Client: Which surface of the target does this binder cover?

Consultant: It covers one face of the last helix of a YozE SAM-like domain-containing protein from Alphaproteobacteria, the tail that follows, and a spot near the N-terminus. All structures and rankings here are computed, and none reflects a measured affinity.

Client: This is the target sequence: METNDQDEPFGEWLLKQTGRDGWIGTLAKQAKGDPRFRKSLTADDLRKRLHDAGAEGDSFEALDDAETEWKAASIEQ

And this is the starting minibinder, 78 residues long: PSLAEAVEIGLDDPDAFHRWAKRVMRRARRAGTLSPEELRRLRDDLKTIFIELSAIQRARRRLRRRLARRGGLPPAAQ

In silico complex, binder last:
Amino acid sequence: METNDQDEPFGEWLLKQTGRDGWIGTLAKQAKGDPRFRKSLTADDLRKRLHDAGAEGDSFEALDDAETEWKAASIEQ
Amino acid sequence: PSLAEAVEIGLDDPDAFHRWAKRVMRRARRAGTLSPEELRRLRDDLKTIFIELSAIQRARRRLRRRLARRGGLPPAAQ
């Protein structure tokens, strides 16, 4: 399970982002409505699911942006 | 490495910058020489740089993929 330094799995972090504008918020809302989504999913797991589903490039860009934000959150104060 | 060196490395490997940034924050806290506001600013600056390096890497990948598929201009423009 990939986590940031705060021991927060990527999937768990993503589900908290539903209130955001833009592609990350859209991705988060989609994940929240998906019964197959697990809090333990890594960014790579979700990337594979998007590939297997034939997702558009915009979806992959949104996932890459989300992963960056998730990692950035691990830089402690 | 210095910030400038870490950024140069981060242009090709944003994850290396990320790891370095976490080490910088850990060391700064342990040293106890920065105020809470100085630590927060340092953290925010490092986060901003990491996000920008990641965006640059993604933009480079998109451009490389476009060039590899086409090799240049569309035929109608040639």
């Amino acid at each position: 399970m990939e986590t940031n330094d705060q021991d927060e799995p990527f999937g768990e972090w993503l589900l908290k982002q539903t209130g955001r504008d833009g592609w990350i918020g859209t991705l988060a809302k989609q994940a929240k409505g998906d019964p197959r989504f697990r809090k333990s999913l890594t960014a790579d797991d979700l990337r594979k699911r998007l590939h297997d589903a034939g997702a558009e490039g915009d979806s992959f860009e949104a996932l890459d942006d989300a992963e960056t934000e998730w990692k950035a959150a691990s830089i402690e104060q | 490495p210095s910030l400038a060196e870490a950024v140069e490395i981060g242009l090709d490997d944003p994850d290396a910058f990320h790891r370095w940034a976490k080490r910088v924050m850990r060391r700064a806290r342990r040293a106890g020489t920065l105020s809470p506001e100085e630590l927060r600013r340092l953290r925010d600056d490092l986060k901003t740089i990491f996000i920008e390096l990641s965006a640059i890497q993604r933009a480079r990948r998109r451009l490389r993929r476009r060039l590899a598929r086409r090799g240049g201009l569309p035929p109608a423009a040639q």

What does Lys22Tyr do in the binder's second helix?

Consultant: It ranks lower than the start. Lys22 forms a salt bridge with target Asp5 and rests against target Ile75. The tyrosine variant has no reliable placement, possibly because that charge pair is gone.

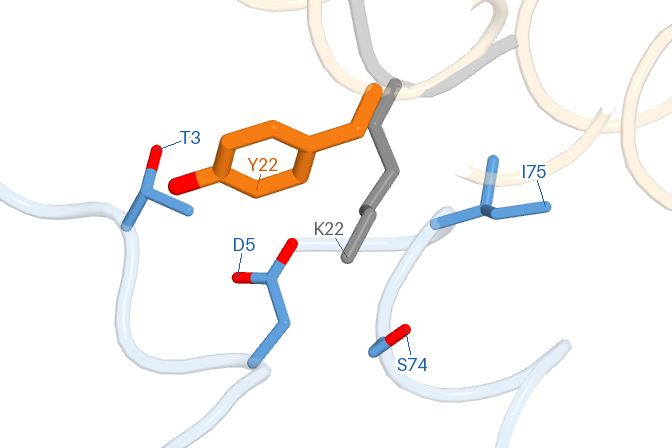
Lys22Tyr is shown with the old side chain gray, the new one orange, and target Thr3, Asp5, Ser74 and Ile75 blue. Throughout, dashed lines are the polar contacts of just the one model drawn; the description keeps to bonds found in a majority of the models.

Client: And Arg43Asn, in the third helix?

Consultant: This also ranks lower. Arg43 lies against target Ile75 and Glu76. Asparagine may be too short to reach them, though the variant's docking is too uncertain to tell.

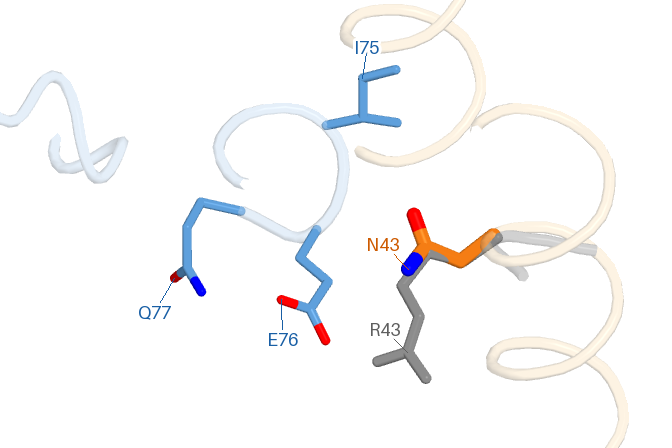
Arg43Asn is shown with target Ile75, Glu76 and Gln77.

Client: What about Arg62Glu, farther along that helix?

Consultant: The ranking is about unchanged, so the starting design stays. A salt bridge with target Glu61 becomes a pairing of negative charges, and binder Lys47 loses contact with target Ile75. That peripheral bridge apparently contributes little.

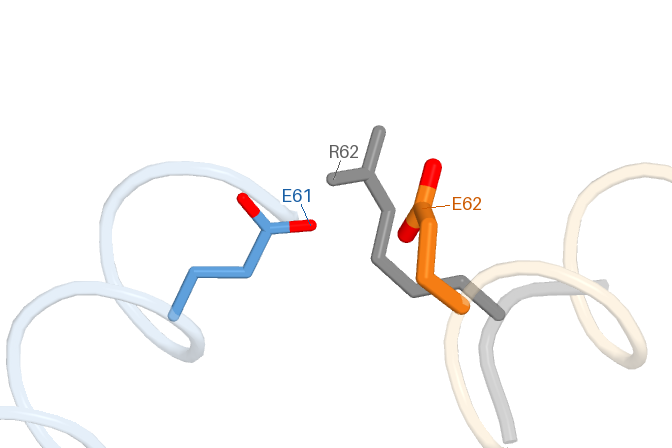
Arg62Glu is shown with target Glu61.

Client: How does Arg29Asp fare in the second helix?

Consultant: It ranks below the start. Arg29 hydrogen-bonds to the backbone of target Glu76 and Gln77. No dependable pose emerges with aspartate, which is short, cannot donate such bonds, and may be repelled by the acidic tail.

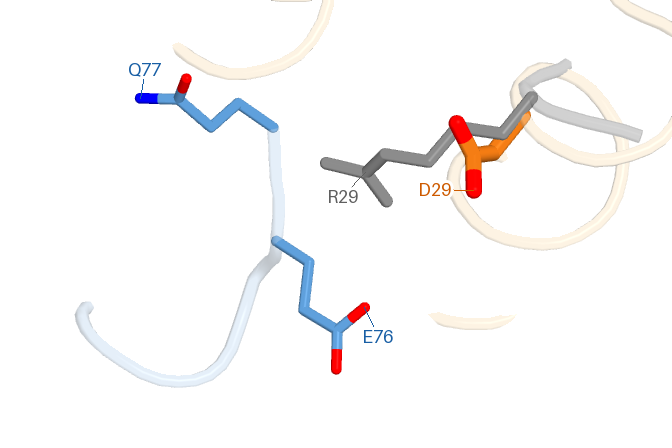
Arg29Asp is overlaid on the earlier design's pose, with target Glu76 and Gln77.

Client: And Met25Arg, one turn earlier?

Consultant: The variant ranks lower. Met25 only grazes target Ile75 and Gln77, and with arginine the binder's position is uncertain. The contacts don't explain this result.

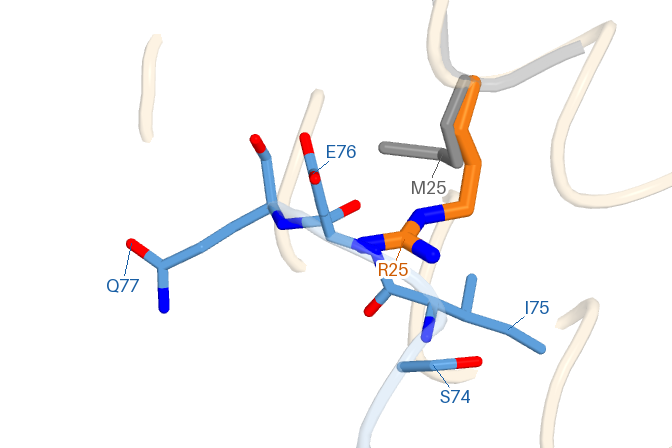
Met25Arg is overlaid on the earlier design's pose, with target Ser74, Ile75, Glu76 and Gln77.

Client: What happens with Arg43Glu?

Consultant: The ranking falls, and the complex cannot be placed with confidence. Glutamate, like asparagine, gives up arginine's reach and positive charge beside target Glu76, and it may add repulsion.

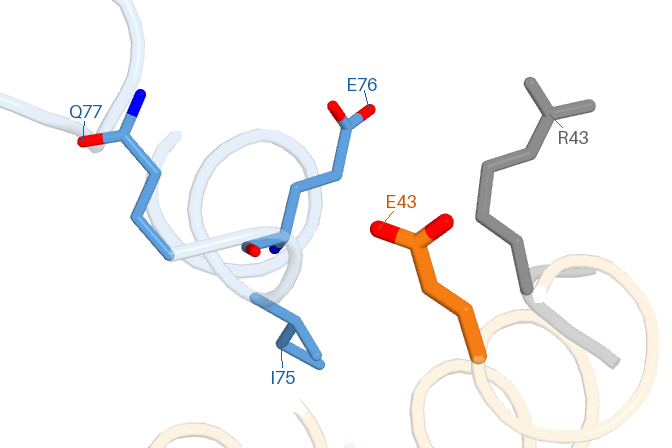
Arg43Glu is shown with target Ile75, Glu76 and Gln77.

Client: How about Lys22His?

Consultant: It ranks lower, with no trustworthy pose. Histidine is mostly uncharged at neutral pH, so it is probably a poor substitute in the salt bridge with target Asp5.

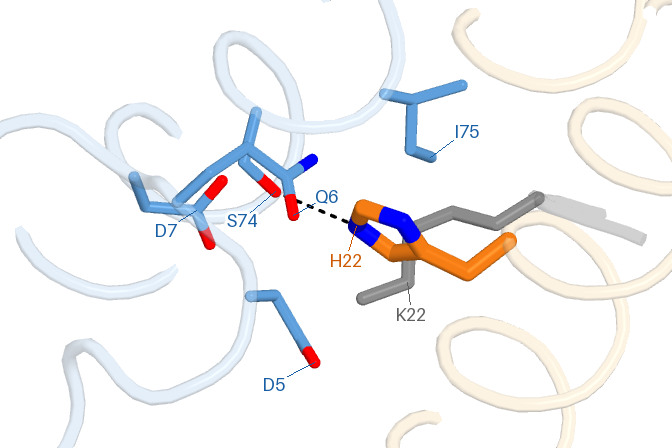
Lys22His is shown with target Asp5, Gln6, Asp7, Ser74 and Ile75.

Client: And Lys22Asn?

Consultant: That ranks lower too, and its docking is unresolved. Asparagine is polar but lacks lysine's length and charge, suggesting that polarity alone is insufficient beside target Asp5 and Ile75.

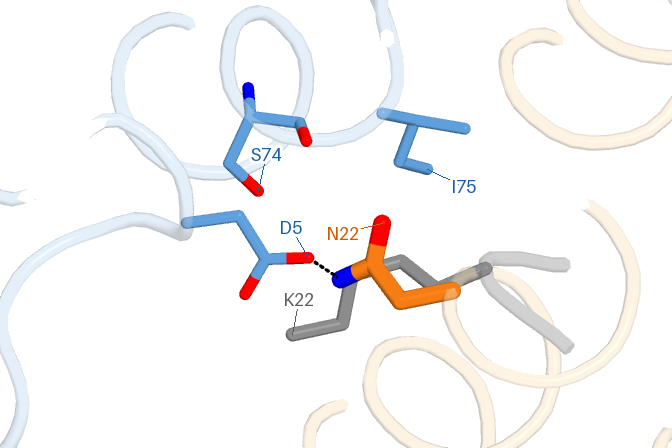
Lys22Asn is shown with target Asp5, Ser74 and Ile75.

Client: What does Phe50Tyr do in the third helix?

Consultant: It lowers the ranking. Phe50 sits against target Thr68, Lys71 and Ala72, in the middle of the site. The added hydroxyl may be costly to bury there, but there is no reliable pose to confirm that.

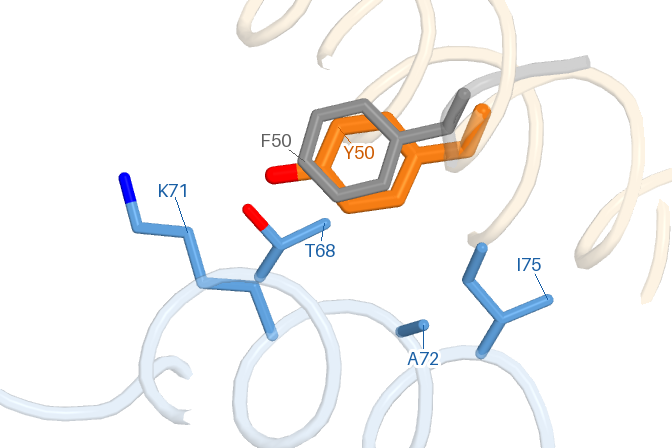
Phe50Tyr is shown with target Thr68, Lys71, Ala72 and Ile75.

Client: And Ser54Val, a turn along?

Consultant: It ranks about level with the start and isn't kept. Both side chains touch target Thr68, so the serine hydroxyl seems dispensable. Binder Arg58 gains a hydrogen bond to the backbone of target Asp64, without evident benefit.

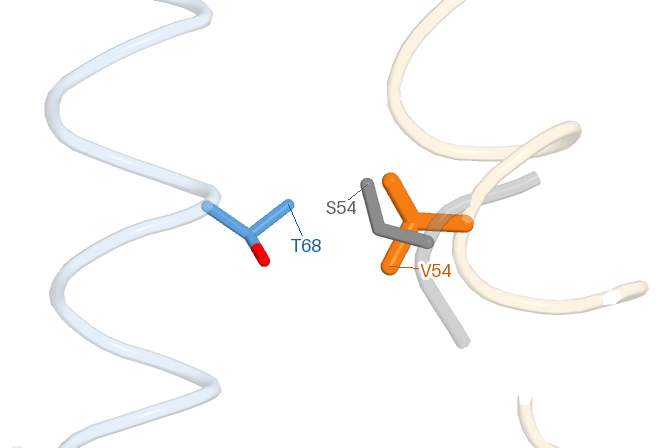
Ser54Val is shown with target Thr68.

Client: What about Lys47Arg, in the same helix?

Consultant: This ranks far higher and becomes the best design so far. Lysine simply leans on target Ala72 and Ile75. Arginine keeps those contacts, adds Ala73, and hydrogen-bonds to the backbone of each. Its guanidinium group offers several donors, which probably suit the exposed carbonyls where the target helix ends.

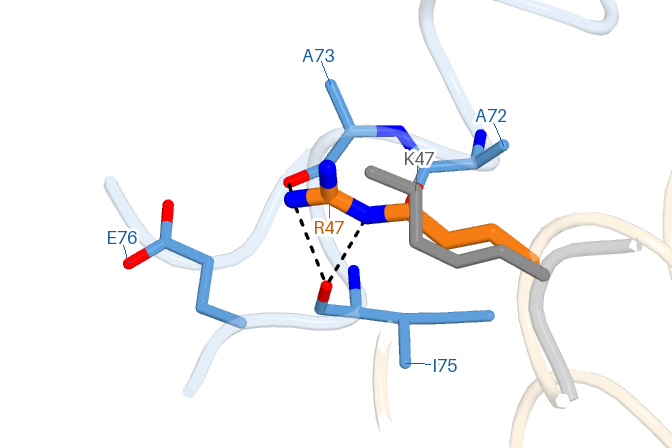
Lys47Arg is shown with target Ala72, Ala73, Ile75 and Glu76.

Client: With Arg47 in place, how does Asp15Tyr fare in the second helix?

Consultant: It ranks far lower than the best design so far. Asp15 forms a salt bridge with target Lys71, although it also lies near the negative target Glu2. Tyrosine leaves the docking uncertain, perhaps through the lost bridge or the added bulk.

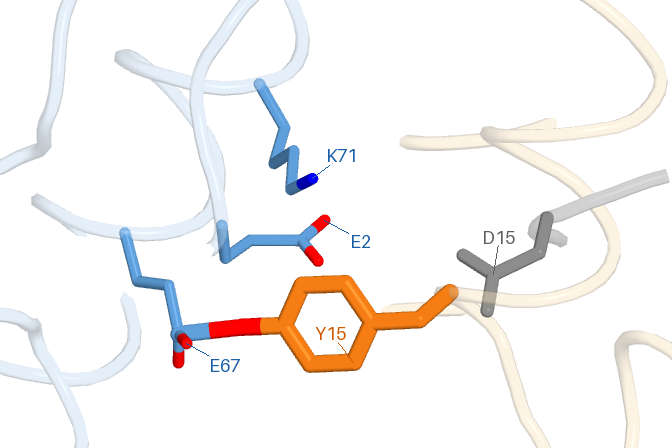
Asp15Tyr is shown with target Glu2, Glu67 and Lys71.

Client: And His18Leu, one turn on?

Consultant: The variant ranks higher, so Leu18 is carried forward with Arg47. Leucine gives up histidine's hydrogen bonds to target Ser74 and the Lys71 backbone but still nestles against Lys71 and Ile75. Binder Lys22 shifts from target Ile75 to hydrogen-bond with Ser74, and binder Leu46 now meets Ile75. A more hydrophobic setting for Ile75 plausibly explains the gain.

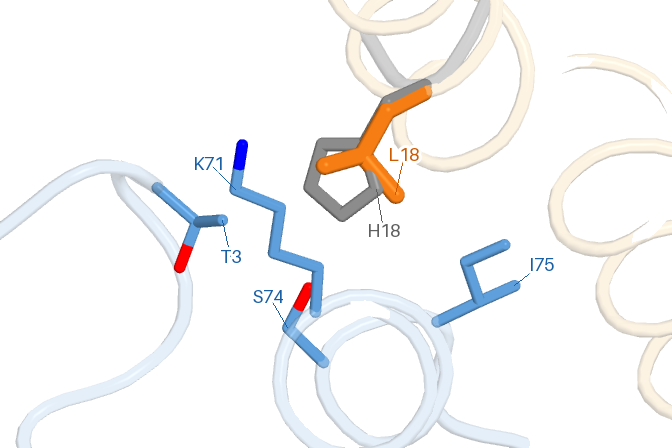
His18Leu is shown with target Thr3, Lys71, Ser74 and Ile75.

Client: What does Lys22Glu do in that design?

Consultant: It ranks lower. Glutamate keeps the hydrogen bond to target Ser74, and binder Met25 gains contact with target Glu76, but a negative charge now sits beside target Asp5, which lysine touches. Every mutation tried here is consistent with a preference for positive charge.

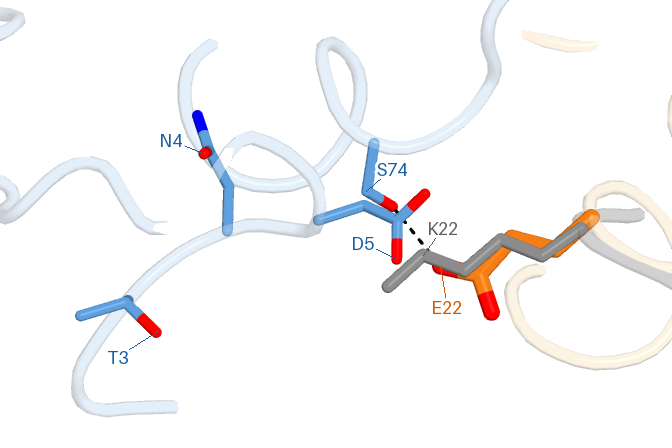
Lys22Glu is shown with target Thr3, Asn4, Asp5 and Ser74.

Client: How about Arg43Gly?

Consultant: The ranking drops. Arg43 here spans target Ile75, Glu76 and Gln77, whereas glycine hardly reaches Ile75. Binder Pro36 and Leu39 lose Gln77, and Arg47 trades its hydrogen bond to target Ala72 for one to Gln77. The long side chain seems to help position the tail.

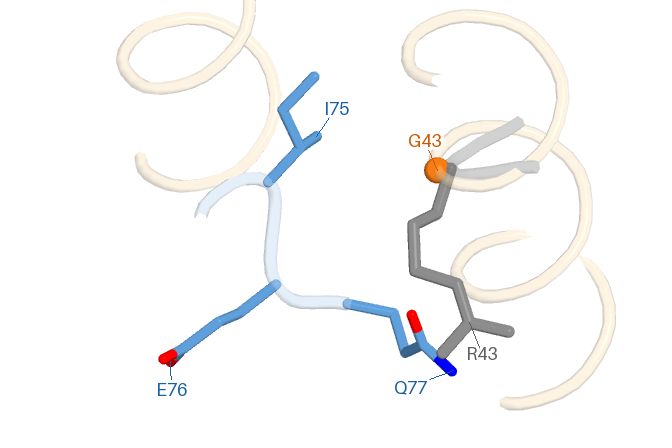
Arg43Gly is shown with target Ile75, Glu76 and Gln77.

Client: And Ile51Asn, in the third helix?

Consultant: It ranks below the best design so far. Isoleucine fits against target Thr68 and Ala72, while asparagine only brushes them. Their methyl groups probably favor a nonpolar partner.

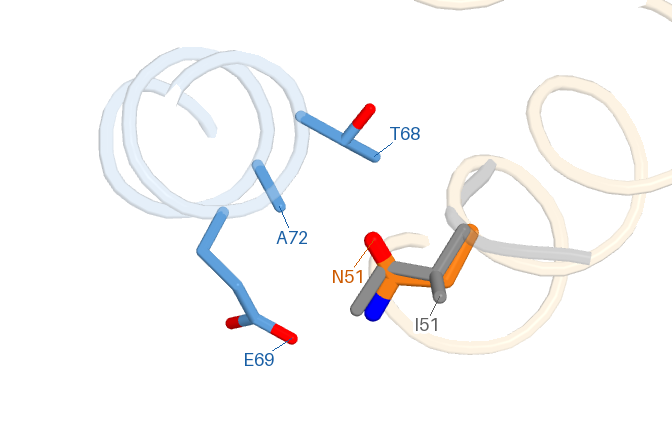
Ile51Asn is shown with target Thr68, Glu69 and Ala72.

Client: What happens with Arg47Gly?

Consultant: That variant ranks far lower. The hydrogen bonds to the backbone of target Ala72, Ala73 and Ile75 vanish, leaving a faint contact with Ile75. Binder Arg29, Pro36 and Leu39 also lose contacts with target Gln77, suggesting that Arg47 steadies the tail as well.

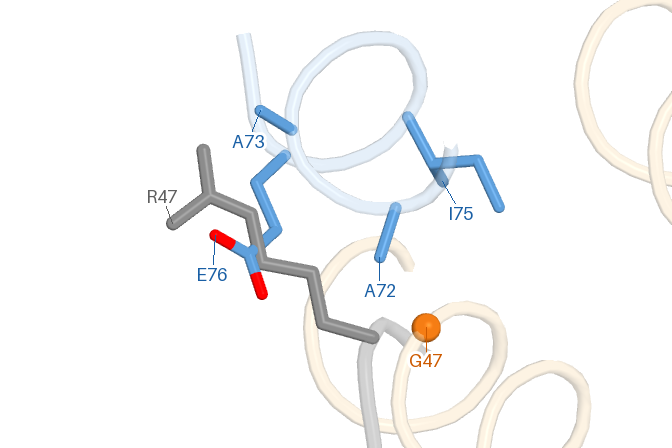
Arg47Gly is shown with target Ala72, Ala73, Ile75 and Glu76.

Client: Which design is best overall?

Consultant: The one carrying His18Leu and Lys47Arg, which ranks far higher than the start and has a confidently predicted interface. Its sequence is: PSLAEAVEIGLDDPDAFLRWAKRVMRRARRAGTLSPEELRRLRDDLRTIFIELSAIQRARRRLRRRLARRGGLPPAAQ

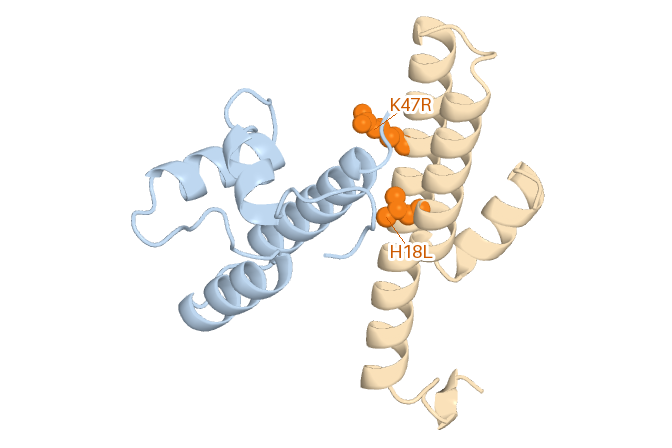
The whole complex is shown with the target pale blue, the binder pale orange, and the His18Leu and Lys47Arg side chains as orange spheres.

Client: So what does this target want from a binder?

Consultant: The predictions favor arginine at binder position 47, donating hydrogen bonds to the backbone where the target helix ends, with the long, positive Arg29 and Arg43 along the tail. They favor nonpolar Leu18, Phe50 and Ile51 over the patch formed by target Thr68, Lys71, Ala72 and Ile75. Beside that patch they favor complementary charges, with binder Asp15 facing target Lys71 and binder Lys22 near target Asp5.

They disfavor acidic or shorter side chains at binder positions 22, 29 and 43, tyrosine at 15 or 22, arginine at 25, glycine at 47, and added polarity at 50 or 51. Positions 54 and 62 look more tolerant, though that rests on a single mutation at each.